# Design review: a helical minibinder against YtrA

The binder covered a surface of the bacterial HTH-type transcriptional repressor YtrA made of short strands bearing aromatic side chains, loops rich in glycine and proline, and charged helical edges. Structures and changes in binding both came from computational prediction, and nothing was measured in the lab.

Target sequence: MHLTLDHHSGVPISQQITGQIKYLVVSGGLAPGERIPSVRALAARLRLNPTTVARVYRQLEAEGVIFTHPGRGAFVAGRPPGLTQAEQRRRLEGDIRRLLVEAGRLGVSFPDLQRWIEEEIGQIEQLRDAR

Starting binder, 82 residues: MSEEEKKFIRLASEYNYFLNDFRSLAREYPDDPRIVEALYRKIKRAFRRLYRENPGVEGAAELFRIAMEKLERAYEEVKRRQ

Predicted structure:
């Protein structure tokens, strides 16, 4: 797992870590069930306070991206079998609504937003195919 | 990865899914303790079913205990905000 932090971007470091781990998972750079570094190992590697990384890992677990086990470490979460389409939709519906509201507040047209989403999907699929 | 590790990861991921389902739905109903309690009980039943249905998984009892502890913590956090 390779992360690149920008201390000058204005984005909080914790958000940068969260976003990069999520993107690695969705783009196939981190596979389901793959072990990821311990809080202490990642903090040492990034030269961060362990409490910052612990908070990031707690957030990622709460969002279903990773799971932690006290004796076995941290792992990329797999998709549980048996999810109905209704359950999948319910889980994503709030996120979709929040995105549409923010686009409206910024004055972004829905056709533009839709085009941008297609572009991001294409990039993720290309990364998955290359791997 | 061994077949035992694959089974462990799959079971842990199922517990994690139900925990996140609880957290997500509890955020939608922050002011209704009856809905939150009903959801909590539904997730507990799902955990018990997962435990019962996976007796051959190494560490299954420990996963169940850990999942229950995480659910109890999440439930208490929601109750404190009400």
């Amino acid at each position: 797992m390779h992360l690149t932090l920008d201390h000058h971007s204005g984005v909080p470091i914790s958000q940068q870590i969260t976003g990069q781990i999520k993107y690695l998972v969705v783009s196939g750079g981190l596979a389901p069930g793959e072990r990821i570094p311990s809080v202490r190992a990642l903090a040492a590697r990034l030269r961060l306070n362990p409490t910052t990384v612990a908070r990031v890992y707690r957030q990622l677990e709460a969002e279903g991206v990773i799971f932690t086990h006290p004796g076995r470490g941290a792992f990329v979460a797999g998709r549980p079998p048996g999810l109905t389409q209704a359950e999948q939709r319910r889980r994503l519906e709030g996120d979709i609504r929040r995105l549409l509201v923010e686009a409206g507040r910024l004055g972004v047209s829905f056709p533009d937003l839709q085009r941008w989403i297609e572009e991001e999907i294409g990039q993720i699929e290309q990364l998955r195919d290359a791997r | 990865m061994s077949e035992e590790e694959k089974k462990f990861i799959r079971l842990a991921s199922e517990y994690n899914y139900f925990l996140n389902d609880f957290r997500s739905l509890a955020r939608e109903y922050p002011d209704d303790p009856r809905i939150v309690e009903a959801l909590y009980r539904k997730i507990k039943r799902a955990f018990r079913r997962l435990y019962r249905e996976n007796p051959g998984v190494e560490g299954a009892a420990e996963l169940f205990r850990i999942a229950m502890e995480k659910l109890e913590r999440a439930y208490e956090e929601v109750k404190r905000r009400q």

The binder's first helix made most of the starting interface. Its F8, I9, A12 and N16 lay against the target's strands around F67, H69, R72 and F75, while its Y17 reached target P80, L83 and R91. From the third helix, binder E62 and I66 met target H69, and binder K70 formed a salt bridge with target E61.

Each mutant was built on the running best and compared with it. Its mutations were carried forward only if it came out ahead.

## Mutant 1: F8W

F8W, early in the first helix, was expected to enhance affinity. The phenylalanine had rested against target H69 and R72, and tryptophan kept both while also reaching target F67 and F75. The larger ring system probably filled this aromatic patch more completely. The mutant became the running best.

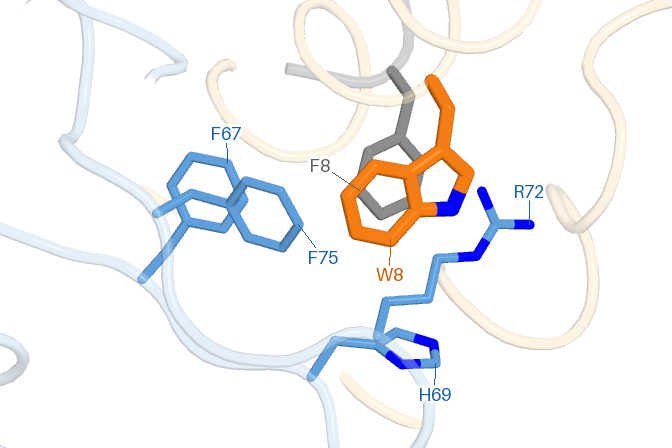
F8W beside target F67, H69, R72 and F75, with the old side chain gray, the new one orange and target residues blue. The close-ups each come from a single predicted structure, whose polar contacts are dashed; some don't hold up in repeat predictions, and the text doesn't count them.

## Mutant 2: Y17I and E62Q

Pairing Y17I in the first helix with E62Q in the third left predicted binding about the same. Isoleucine gave up the tyrosine's packing against target P80, L83 and R91 and only grazed R79, while binder position 62 brushed target H69 in either form. The binder shifted, and target R91 traded its salt bridge with binder D21 for one with E28, which may have offset the losses.

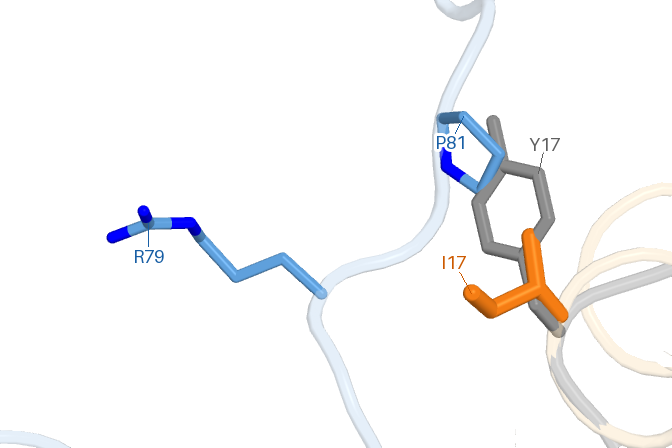
Y17I near target R79 and P81, with the old binder laid onto the new pose.

## Mutant 3: Y17W and L63M

Y17W with the third-helix mutation L63M was predicted to be harmless but brought no gain. Tryptophan lay against target G78, P80 and P81 and hydrogen-bonded to the backbone of G78 and R79, but no longer reached L83 or R91. This looked like an even exchange. At binder position 63, methionine skimmed target H69 just as leucine had.

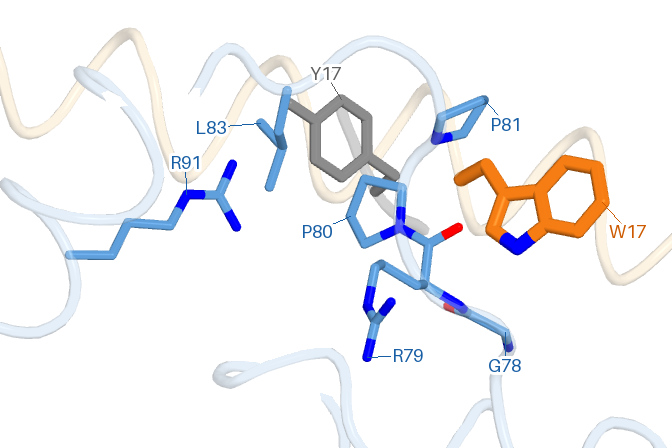
Y17W with target G78, R79, P80, P81, L83 and R91.

## Mutant 4: E14N

E14N came out level in the prediction. The first-helix glutamate had made only glancing contact with target P80, and asparagine did little more at target P81. Such a marginal position apparently had no need of its charge.

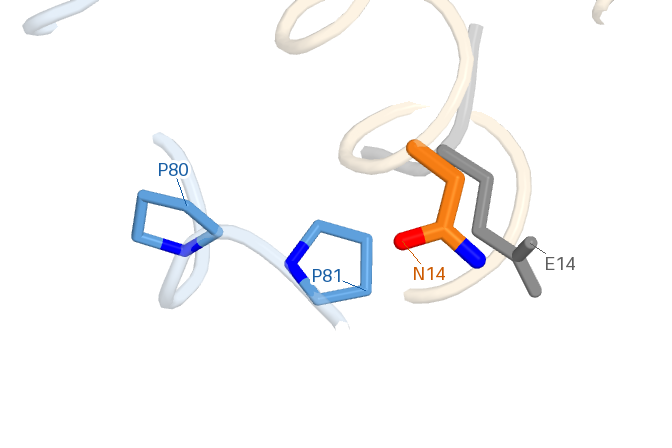
E14N beside target P80 and P81.

## Mutant 5: N20W

With N20W, in the first helix, predicted binding was essentially unchanged. Asparagine had lightly touched the target from E61 to G64. Tryptophan settled against target E63, G64 and R91 and hydrogen-bonded to the E63 backbone. The added contact did not pay, perhaps because this charged edge offered little to a large hydrophobic ring.

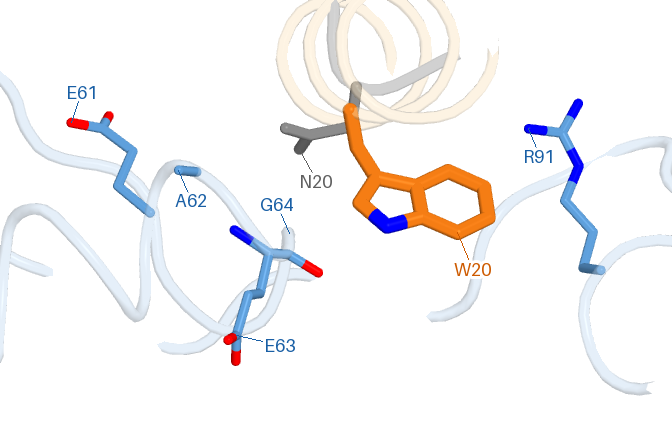
N20W with target E61, A62, E63, G64 and R91.

## Mutant 6: S13L

S13L, midway along the first helix, came out far ahead in the prediction. Serine had scarcely reached target F67 and G78, whereas leucine nestled among target P32, G33, F67 and A77. A nonpolar side chain probably filled a hollow that the small, polar serine had left open.

The pose also moved. Binder Y17 left target P80 and L83 for R79, binder W8 lost target F67, and binder D21 and S24 gained the target's G82 backbone and P81, respectively. S13L joined F8W in the running best.

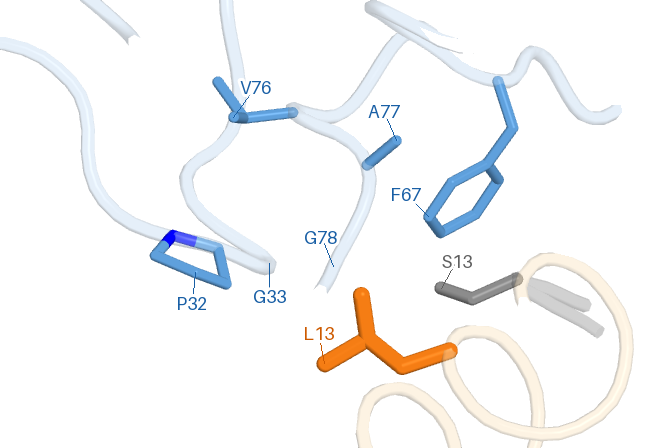
S13L among target P32, G33, F67, V76, A77 and G78.

## Mutant 7: Y17Q and S24A

Together, the first-helix mutations Y17Q and S24A were predicted to be helpful. Glutamine kept the tyrosine's contact with target R79 and added hydrogen bonds to that residue and to the P80 backbone. Alanine retained the serine's contacts with target P81 and R91 and added L83, while binder L63 settled onto target H69.

Glutamine plausibly suited the loop's exposed polar groups, and alanine its nonpolar side chains, but their contributions were not separated. Both were carried forward.

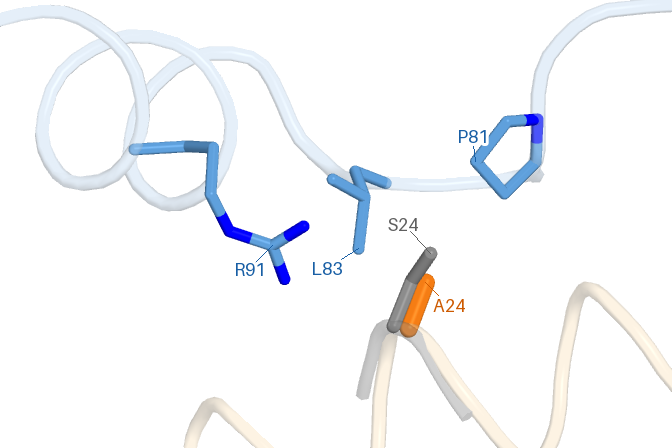
S24A with target P81, L83 and R91.

## Mutant 8: E28L

E28L, at the end of the first helix, was expected to leave affinity much as it was. Glutamate had touched target E87 and formed salt bridges with R90 and R91. Leucine lay against all three, and the backbone hydrogen bond between binder A24 and target R91 disappeared. Packing along the carbon stems of these side chains seemed worth about as much as pairing with their charges. The running best stayed as it was.

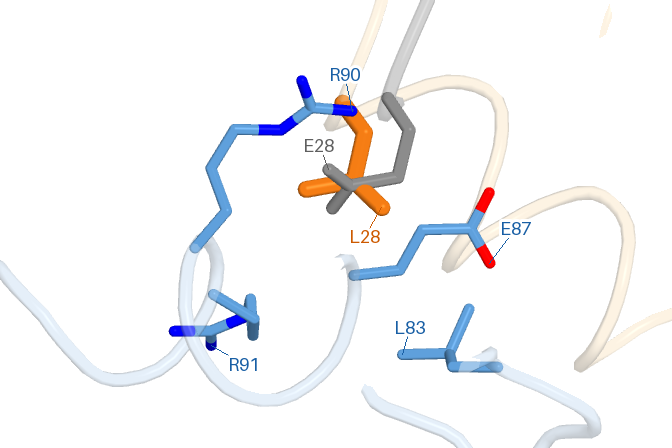
E28L with target L83, E87, R90 and R91.

## Mutant 9: L13I and N20F

Predicted binding was reduced by L13I combined with N20F. Isoleucine kept target F67 but exchanged G33 and A77 for G78. Phenylalanine lost the asparagine's hydrogen bond to the target G64 backbone, though it spread across target E61, G64, I66, F67 and A77. Binder L63 also came off target H69. A poorer fit of the β-branched isoleucine or the missing hydrogen bond could each have contributed.

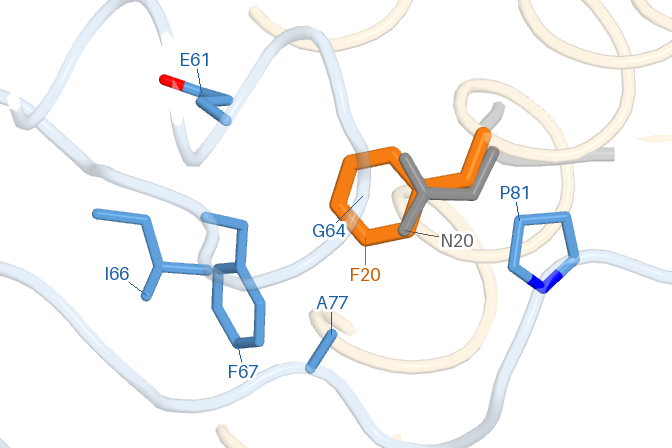
N20F with target E61, G64, I66, F67, A77 and P81.

## Mutant 10: L13Q and N16Y

L13Q and N16Y, about a helical turn apart, came out behind in the prediction. Glutamine held only target F67, losing G33 and A77, and tyrosine rested on F67 as asparagine had. Binder E62 and L63 lost their packing against target H69, while binder E58 gained a backbone hydrogen bond with target R72. As in the previous mutant, losing binder L13 was a plausible cause, but the accompanying mutation could not be excluded.

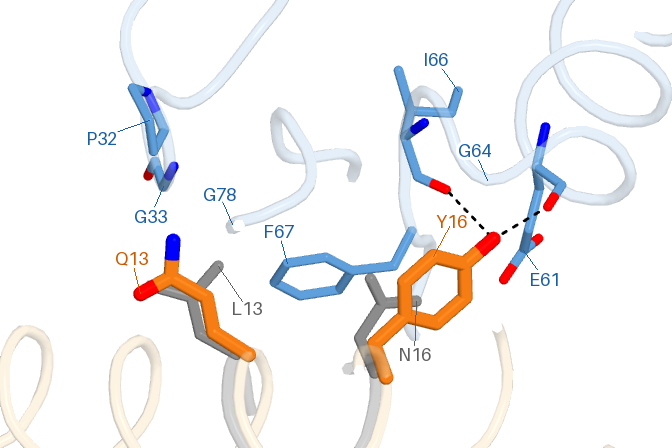
L13Q and N16Y with target P32, G33, E61, G64, I66, F67 and G78.

## Mutant 11: N16H, D21L and E28L

With N16H, D21L and E28L along the first helix, predicted binding was improved. Histidine stayed on target F67. Binder L21 replaced the aspartate's hydrogen bond to the target G82 backbone with packing against P80, P81 and L83. Binder L28 gave up the salt bridges, lay along target E87, R90 and R91, and made a backbone hydrogen bond with R90. Among the nearby adjustments, binder F18 gained target P81, binder L13 traded target F67 for P32, and binder Q17 moved from target R79 to G78.

Since E28L alone had been neutral, covering the proline-rich loop with binder L21 was an attractive explanation, although no mutant isolated it. All three mutations entered the running best.

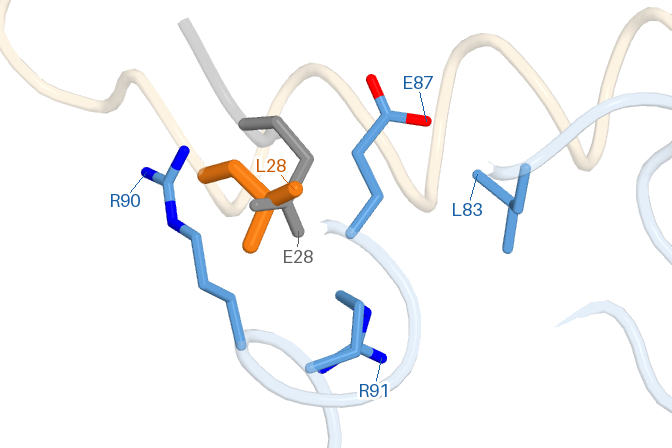
E28L against target L83, E87, R90 and R91.

## Mutant 12: R27K

R27K, late in the first helix, made no appreciable difference to predicted binding. Lysine added packing against target R91 but, like arginine, put a positive charge next to it, so any repulsion presumably remained. Binder A24 regained its backbone hydrogen bond with target R91, while binder R23 lost target A62.

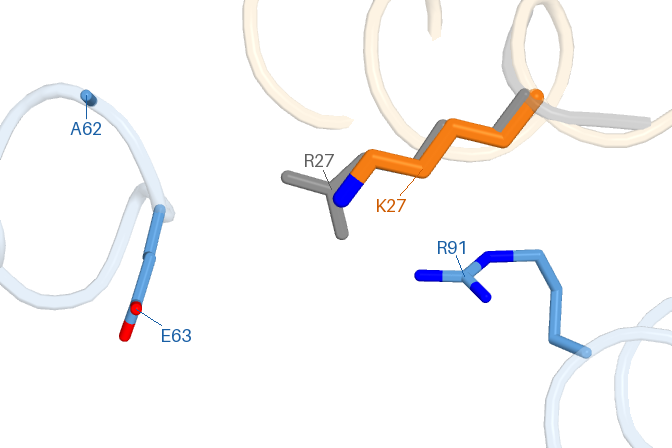
R27K near target A62, E63 and R91.

## Mutant 13: W8F

The reversion W8F was expected to reduce affinity. Phenylalanine still met target H69 and R72 but fell short of F75, and binder E62 lost its hydrogen bond to target H69. This agreed with the first mutant and suggested that the reach of the larger ring still mattered in the remodelled interface.

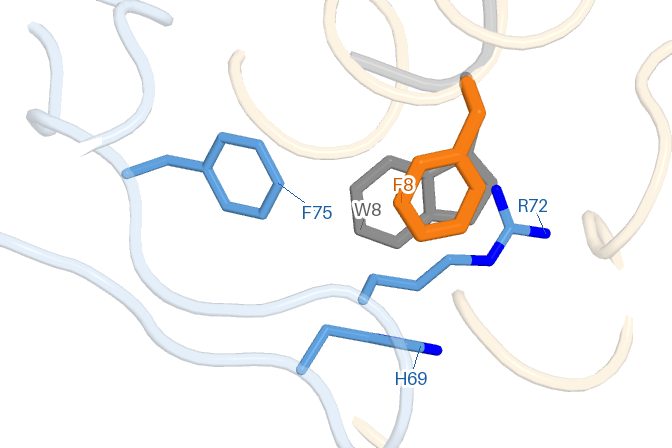
W8F with target H69, R72 and F75.

## Mutant 14: L63A

L63A, in the third helix, was predicted to be very harmful. Leucine had pressed against target H69, which alanine hardly reached. The first helix was affected too: binder N20 lost target G78 and P80, and binder R23 lost target A62, although binder L13 regained target F67. The leucine may therefore have both covered the histidine and braced the binder's helices, a role consistent with the earlier tolerance of the similarly bulky methionine.

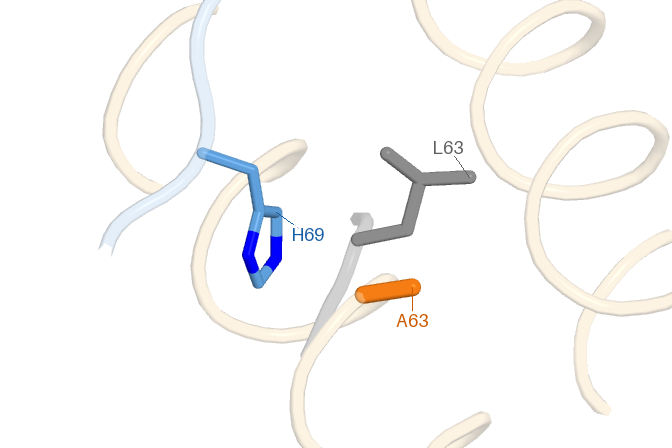
L63A beside target H69.

## Mutant 15: F18L, R27K and L63A

The combination of F18L, R27K and L63A came out far behind in the prediction. The pose shifted, binder position 18 lost target P81, binder K27 had no lasting contact, and binder A63 only skimmed target H69. Binder N20 and L21 both came away from target P80, and a new salt bridge between binder E62 and target R72 did not compensate. L63A alone had caused a large drop and could account for this one, leaving the effect of F18L unresolved.

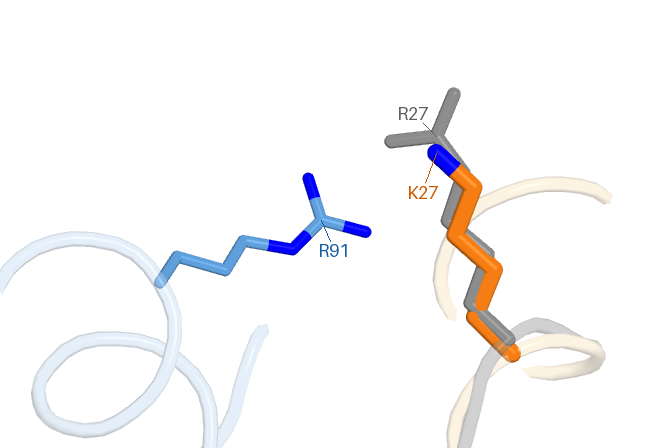
R27K near target R91, with the old binder laid onto the new pose.

## Mutant 16: K6R

K6R, near the start of the first helix, was predicted to be harmless, without any benefit. Neither side chain made lasting contact with the target, and the charge was conserved, so the interface probably had little to respond to.

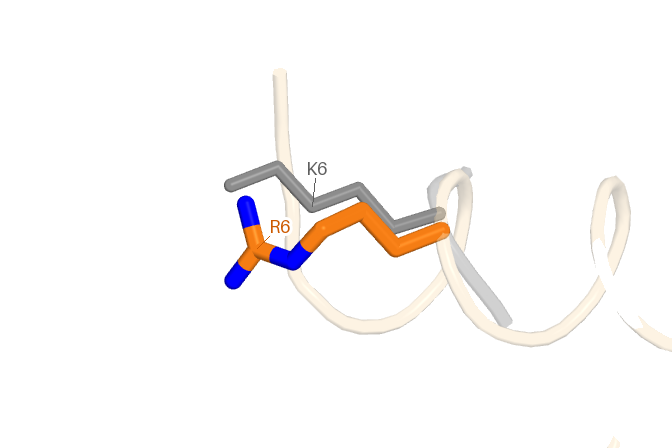
K6R, with no target residue close enough to be drawn.

## Mutant 17: D31K

D31K, in the loop after the first helix, was expected to reduce affinity sharply. Neither residue engaged the target steadily, so direct contacts did not explain the result. Elsewhere, binder E62 lost its hydrogen bond to target H69, binder L63 its packing there, and binder N20 its hydrogen bond to target G78, while binder Y29 gained one to target R90. The charge reversal may have disturbed the loop or been unfavorable near the target's arginines, but both ideas remained conjecture.

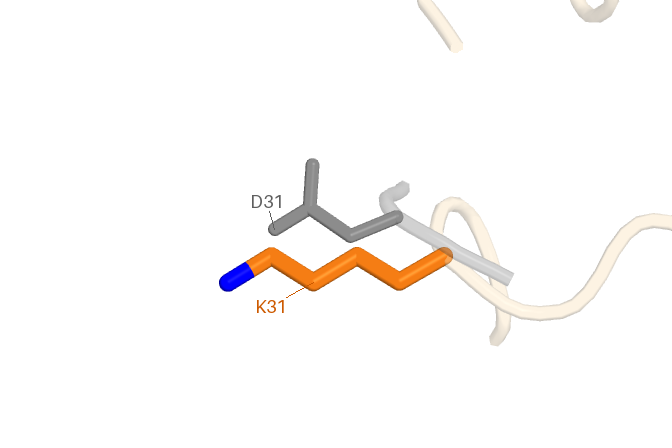
D31K, with no target residue near enough to be shown.

## Mutant 18: F18M, A24S and L25A

The first-helix mutations F18M, A24S and L25A together reduced predicted binding. Methionine lost the phenylalanine's contact with target P81, and binder A25 lost the leucine's contacts with target L83 and E87. Serine kept target L83, traded P80 for P81 and hydrogen-bonded to R91. Binder N20 also let go of target G78 and P80. Thinner nonpolar cover over the loop probably outweighed the polar gains, though no single mutation could be blamed.

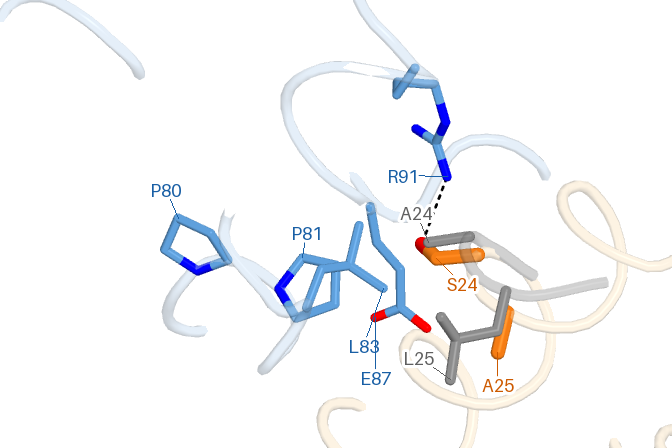
A24S and L25A with target P80, P81, L83, E87 and R91.

## The design with F8W, S13L, N16H, Y17Q, D21L, S24A and E28L

Mutant 11 was the best design overall. It came out far ahead of the starting binder in the prediction, and its interface was modelled with confidence.

Final sequence: MSEEEKKWIRLALEYHQFLNLFRALARLYPDDPRIVEALYRKIKRAFRRLYRENPGVEGAAELFRIAMEKLERAYEEVKRRQ

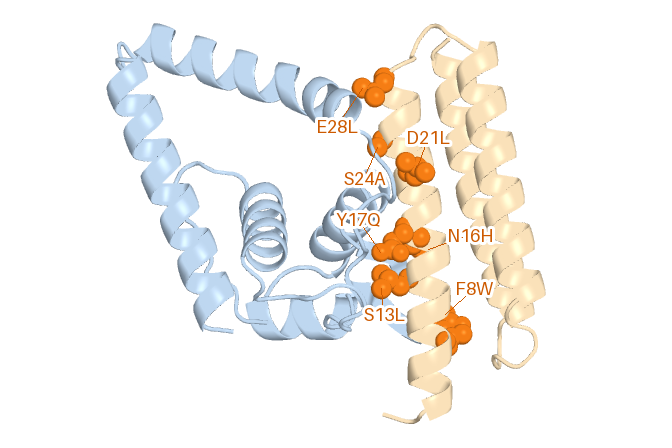
The whole final complex, with the target pale blue, the binder pale orange and side chains that differ from the start as orange spheres.

## What the target wanted from a binder

The predictions favored a long helix with two hydrophobic anchors, each supported by single mutations: tryptophan at binder position 8 against target H69, R72 and F75, and leucine at binder position 13 against target P32, G33 and A77. They also favored a bulky nonpolar side chain at binder position 63, beside target H69.

Over the target's P80, P81 and L83, the preferred surface was nonpolar, formed by binder F18, L21, A24 and L25 and flanked by polar H16, Q17 and N20. That evidence came mostly from combined mutations, so it supported the group more firmly than any member. Binder positions 6, 14, 27 and 28 each tolerated the one substitution tried. The salt bridges from binder E5 and K70 to target R35 and E61, respectively, went untested.

The predictions argued against shrinking binder positions 8 or 63 and against lysine at position 31, despite its lack of target contact. Less directly, they disfavored replacing binder L13 with isoleucine or glutamine and thinning the cover over the proline-rich loop. Large aromatics at binder position 20 touched more of the target, but neither mutant carrying one improved predicted binding.